# A nanobody against a translation elongation factor-like protein

The target was a translation elongation factor-like protein from the Patescibacteria group.

Target sequence: MLEIKDRKMTYQKVGKVVHFFDKILVAVIEATDGAIKVGDMVRIGEEGTGVEQKVESMQVEHAQVDGVAKGKEAALKVTAAVKTGDVVYKVKE

Starting nanobody, numbered sequentially along the chain: QVQLVESGGGLVQPGGSLRLSCAASGSLSSFNYVGWYRQAPGEQRESVASMDSDGDTKYADSVKGRFTISRDNAKNTVALQMNSLKPEDTAVYYCHAVWSRGRAFGLYWGQGTQVTVSS

Predicted structure:
């Protein structure tokens, strides 16, 4: 029998939204504090009101990529509206 | 793959006009957004003007009434007419375009063209 004990979710700031294309739900994120990869769970914005999602696709400089390094920008599809200045957190378990 | 090439930048006196043009190697009619960003030294980039696929435009407050974005799908270009230029309009101007389909998207930038407004 598999027993799942308390799982604690921690959030590490990795970046911020620098632009948002609202009609197509694409956000441009600057990875100010850490890398972001396709497959990561992120929260964009504050707890309770922010967008939580899996990163399903990313682009850097016109190319689909598997991730973005610290200090670089990437575009990603978001599941709901975000705002310029929203902080991006990576979920860590 | 799309390439965007800006032209029309240069040095101009305050109160003057410039017309920027952006030519695309792919069809601009397939993009959800086309438009212009600018960035001055030491400042954050800002969106200047954009046009969506319905022809709806948006402008930064600092340029409303002075700048006009237009698109020519037959020539596959987007233009920015800049009138009544001020020193604070000095920046590198970037053409951009965005498409999105389902989970897929593409975001493209030109290399930029310098606009300098100097008294």

All structures and binding effects described here were computed, and none was tested experimentally.

## CDR3 and the contacts around target K23

F105R was compared with the starting design, and the predicted advantage went to the starting design. Binder F105, in CDR3, had rested against target V26, S57, M58, Q59, A75, L76 and K77, with backbone hydrogen bonds to target Q59 and Q64. The mutant could not be placed reliably. A charged side chain was probably ill suited to this partly nonpolar patch beside a lysine.

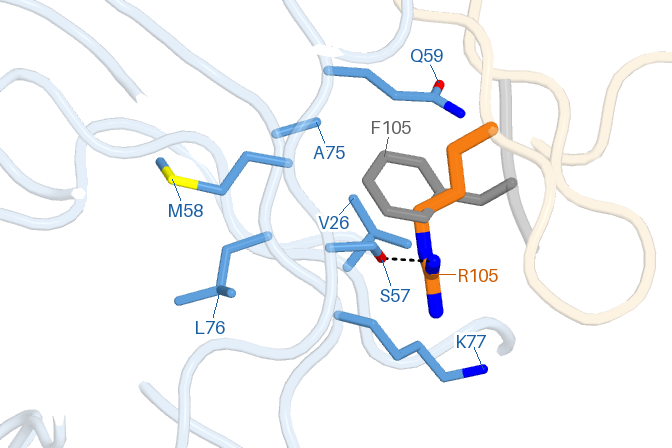
F105R beside target V26, S57, M58, Q59, A75, L76 and K77, with the old side chain gray, the new one orange and target residues blue. Throughout, dashed lines are the polar contacts of just the one model drawn; the text follows the consensus of the predictions, so the two can differ.

The Y33V+D52Y+A104R mutant was predicted to perform better than the starting design and became the running best. In CDR1, Y33 had touched target F21 and K23 and hydrogen-bonded to target D22, whereas V33 lay against target F21 and I24. In CDR2, Y52 exchanged the aspartate's salt bridge with target K23 for a hydrogen bond to target D22, while still contacting the lysine. Binder residue 104 only grazed target K77 in either form, and binder Y37 lost its hydrogen bond to target H19. This mutant alone could not apportion the gain.

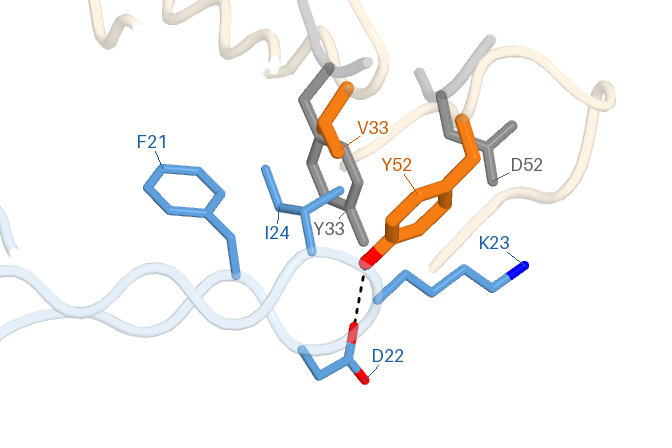
Y33V and D52Y beside target F21, D22, K23 and I24.

When S100G+F105V+G106Q was introduced into CDR3, predicted affinity fell sharply, and the running best was kept. Binder S100 had contacted target I24 and hydrogen-bonded to target K77, while binder G106 had brushed target Q59. No dependable complex emerged. Losing the serine hydroxyl, shrinking the aromatic side chain or restricting the glycine backbone could each have contributed.

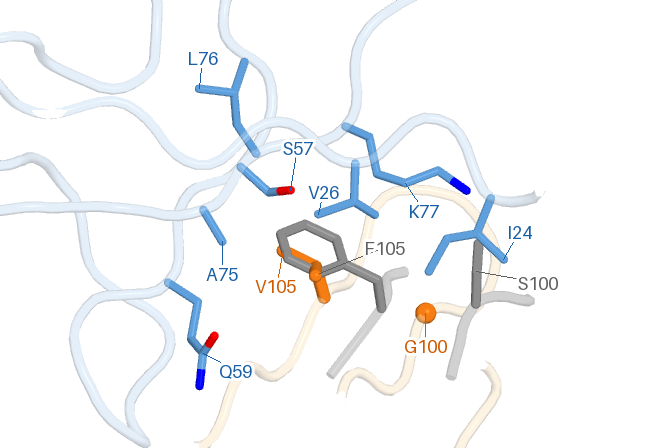
F105V and S100G beside target I24, V26, S57, Q59, A75, L76 and K77.

R103K left modeled binding essentially unaffected and was not adopted. Lysine preserved the salt bridge from this CDR3 position to target E56 and added a backbone hydrogen bond to target S57. Either positive side chain apparently suited the glutamate.

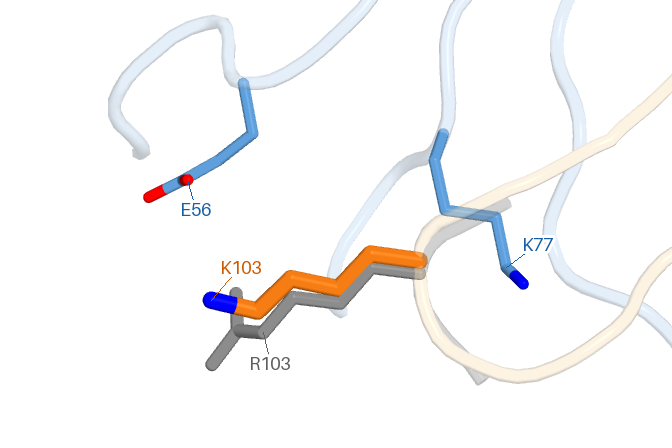
R103K beside target E56 and K77.

N32T+Y52F+D56Y was expected to lower affinity greatly and was set aside. Binder N32 had touched target I24, the binder Y52 hydroxyl was available to hydrogen-bond with target D22, and binder D56 had paired with target K23. The replacements removed both that hydroxyl and that charge, but the binding geometry was uncertain and no single cause could be assigned.

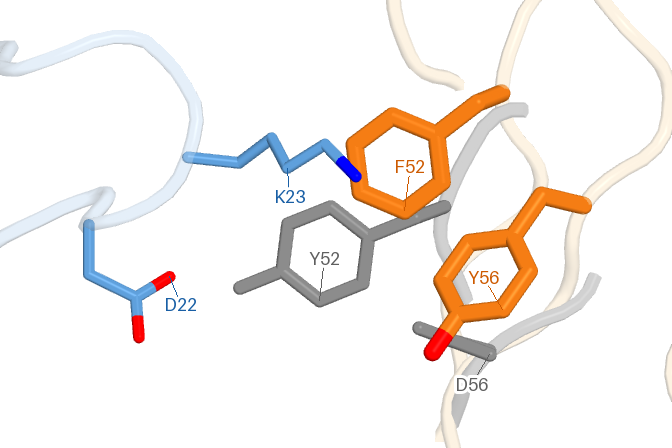
Y52F and D56Y beside target D22 and K23.

Between N32I+Y52R+D54S and the running best, the predictions strongly favored the running best. The mutant, which had no credible bound arrangement, altered the contact with target I24, removed the salt bridge from binder D54 to target K23, and put arginine near that lysine. A more positive CDR2 may have been unfavorable, although the replacements were not separated.

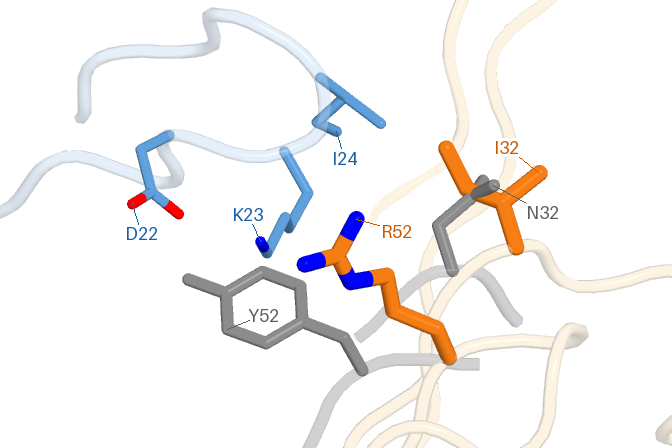
Y52R and N32I beside target D22, K23 and I24.

## The surface around target F21, I24 and V26

The V98K form was predicted to perform far worse than the running best and was dropped. Binder V98, in CDR3, had packed against target F21 and I24, and the mutant had no well-defined docking position. These nonpolar neighbors presumably offered nothing to compensate for burying a charge.

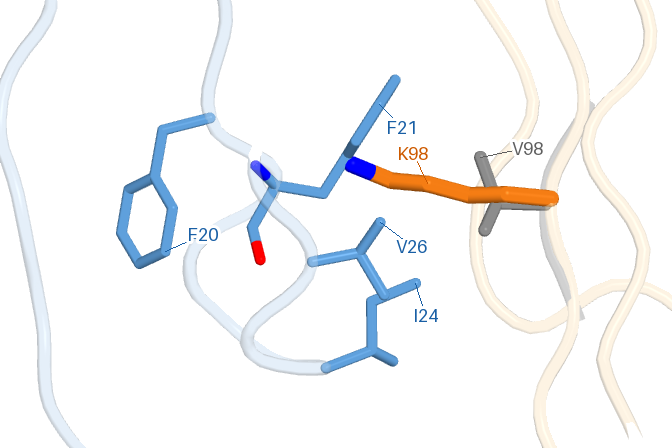
V98K, laid onto the earlier design's pose, beside target F20, F21, I24 and V26.

With V33D in the binder, computed affinity rose, and this mutant became the running best. Valine had packed against target F21 and I24, which aspartate only skimmed. Elsewhere, binder Q44 gained contact with target T84, and binder R103 with target E56. The local contacts did not explain the gain, although an additional negative charge in the vicinity of target K23 may have helped.

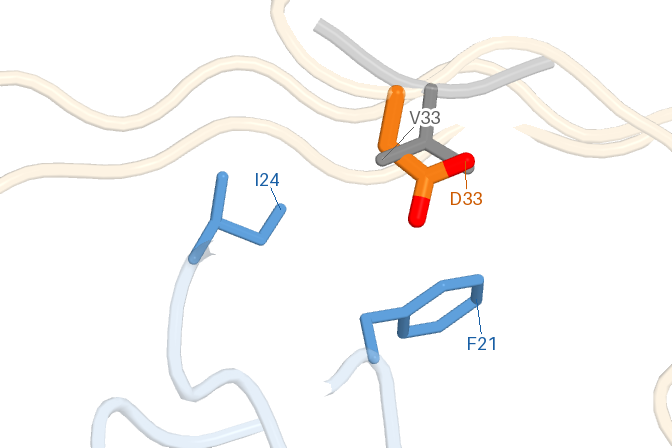
V33D beside target F21 and I24.

F105K greatly diminished predicted binding and was not retained. The phenylalanine had covered target V26, S57, Q59, A75, L76 and K77, whereas the lysine mutant yielded no trustworthy complex. As with arginine, a flexible, positive side chain seemed a poor substitute for the broad nonpolar ring.

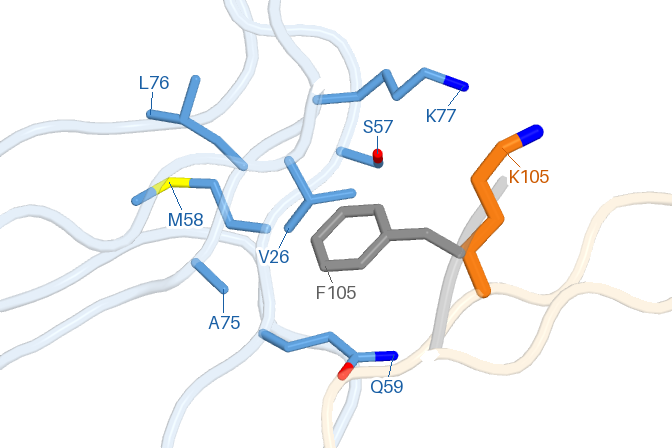
F105K, laid onto the earlier design's pose, beside target V26, S57, M58, Q59, A75, L76 and K77.

Y52D, which restored the starting residue, was expected to lower affinity, so tyrosine stayed. Aspartate kept contact with target K23 and formed a salt bridge with it, but gave up the hydrogen bond to target D22. Binder D54 and D56 both lost their salt bridges to that lysine, while binder F105 gained contact with target M58. The new ion pair may simply have displaced existing ones.

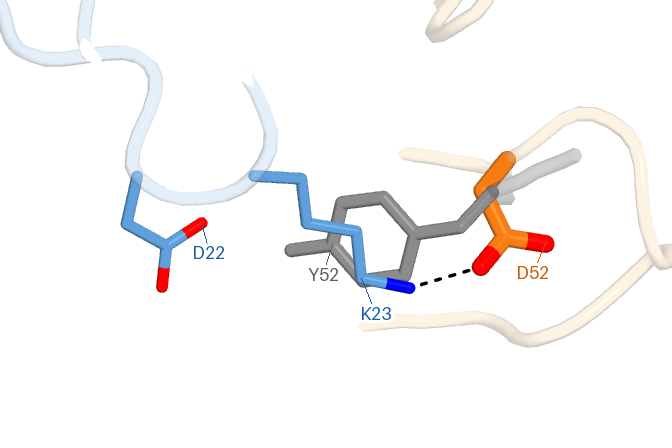
Y52D beside target D22 and K23.

V98L held a large predicted advantage over the running best and replaced it. Leucine contacted target F21, I24 and V26, as valine had by this stage, and its greater bulk probably filled the nonpolar space more fully. Binder D33 gained packing against target I24. The gain came despite lost contacts from binder Y37 to target H19 and binder S100 to target I24, and a lost backbone hydrogen bond from binder F105 to target Q59.

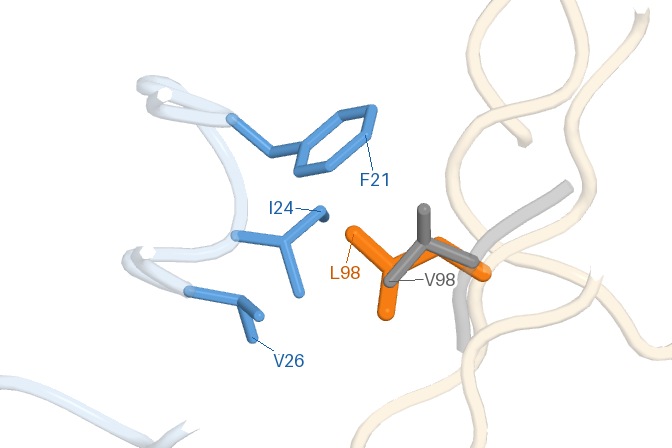
V98L beside target F21, I24 and V26.

The H96F form performed far worse than the running best in the predictions and was discarded. Both rings at this CDR3 position lay against target F21, and binder S100 regained contact with target I24. The contacts therefore did not account for the loss. Histidine's smaller size or polar nitrogens may have mattered.

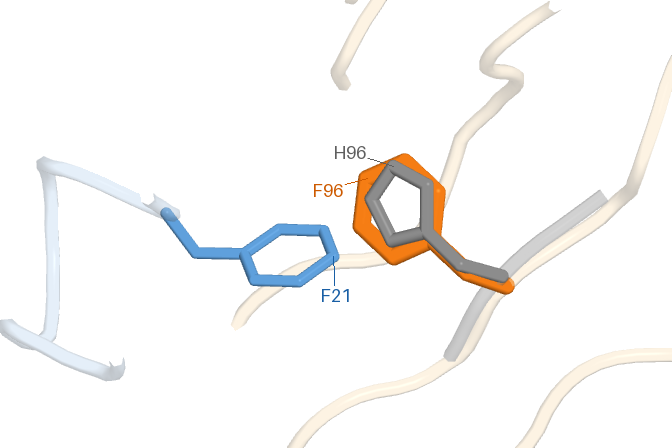
H96F beside target F21.

## CDR3 near target H62 and CDR2 near target K23

When Y108P was placed in CDR3, modeled affinity dropped steeply, and the replacement was rejected. Binder Y108 had rested against target H62, but the mutant's position on the target was unresolved. Proline removed the aromatic ring and may also have distorted the backbone.

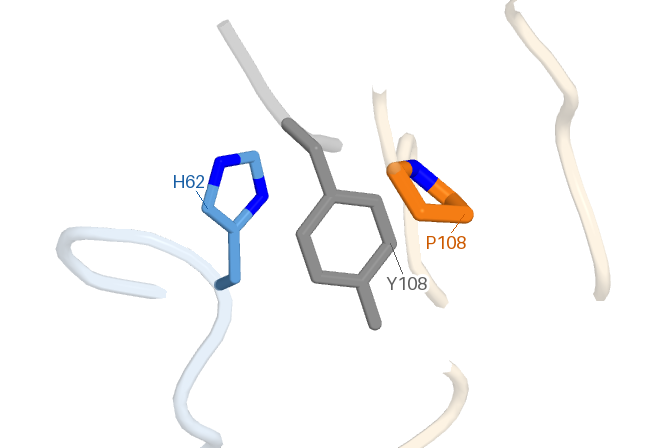
Y108P beside target H62.

R104K had no appreciable effect on predicted binding, and arginine was retained. Neither side chain made persistent contact with the target, consistent with a peripheral position that tolerated this conservative exchange.

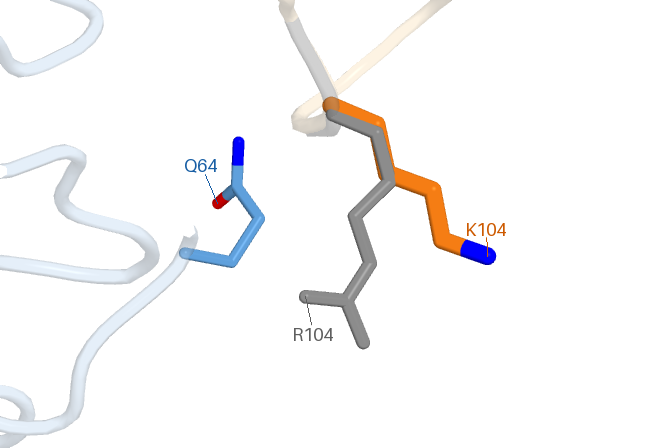
R104K beside target Q64.

Y52D, now in the binder carrying L98, was expected to lower affinity greatly and was again not kept. Tyrosine had only packed against target K23 here, suggesting that its value did not depend on hydrogen bonding to target D22. Aspartate again formed a salt bridge with target K23 as binder D54 lost its own. Binder L98 lost contact with target V26, and binder D33 shifted from target I24 to K23. Binder S100 regained target I24 and binder F105 its backbone bond to target Q59, evidently without compensating.

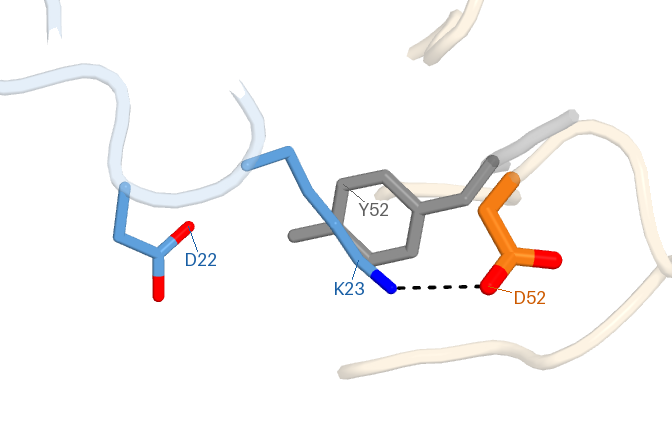
Y52D beside target D22 and K23.

For Y108N against the running best, the computed advantage lay heavily with the running best, which was kept. Asparagine made only glancing contact with target H62. The backbone hydrogen bond to that histidine passed from binder W109 to L107, and binder F105 regained its bond to target Q59. Binder D33 and R103 lost packing against target I24 and E56, respectively. Together with the proline result, this suggested that the tyrosine ring was important.

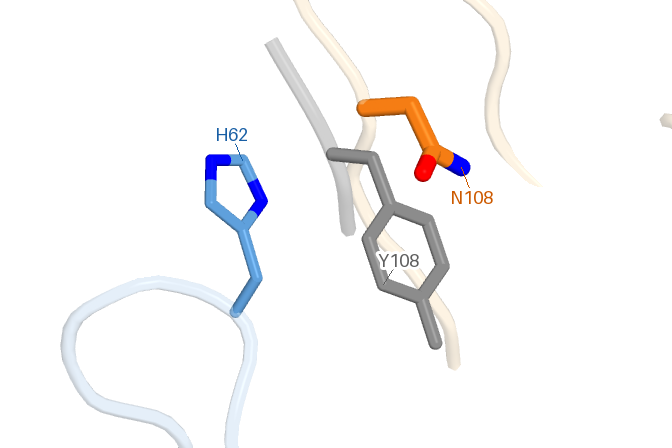
Y108N beside target H62.

## The complete interface

The best design overall was the V98L mutant, which differed from the start by Y33D+D52Y+V98L+A104R. It had a confidently modeled interface and was predicted to bind far better than the starting nanobody.

Final sequence: QVQLVESGGGLVQPGGSLRLSCAASGSLSSFNDVGWYRQAPGEQRESVASMYSDGDTKYADSVKGRFTISRDNAKNTVALQMNSLKPEDTAVYYCHALWSRGRRFGLYWGQGTQVTVSS

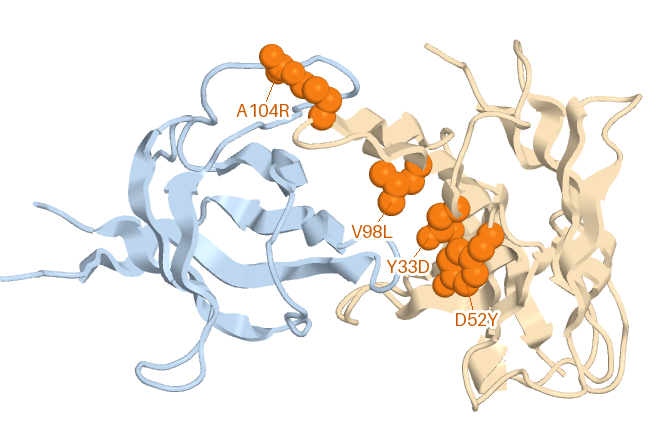
The whole final complex, with the target pale blue, the binder pale orange and side chains differing from the start as orange spheres.

The predictions favored a nonpolar CDR3 core, with leucine at binder position 98 against target F21, I24 and V26, and phenylalanine at binder position 105 over target V26, A75, L76 and their neighbors. They also favored binder H96 beside target F21 and binder Y108 against target H62.

Around this core, the predictions preferred binder Y52 against target K23, aspartate over valine at binder position 33, and either arginine or lysine at binder position 103 opposite target E56. The final model also contained salt bridges from binder D54, K58 and R45 to target K23, D22 and E73, respectively, and a hydrogen bond from binder S100 to target K77, although none was tested in isolation.

On these predictions, the choices to avoid were positive charge at binder positions 98 and 105, phenylalanine at 96, proline or asparagine at 108, and aspartate at 52, even though it formed a salt bridge.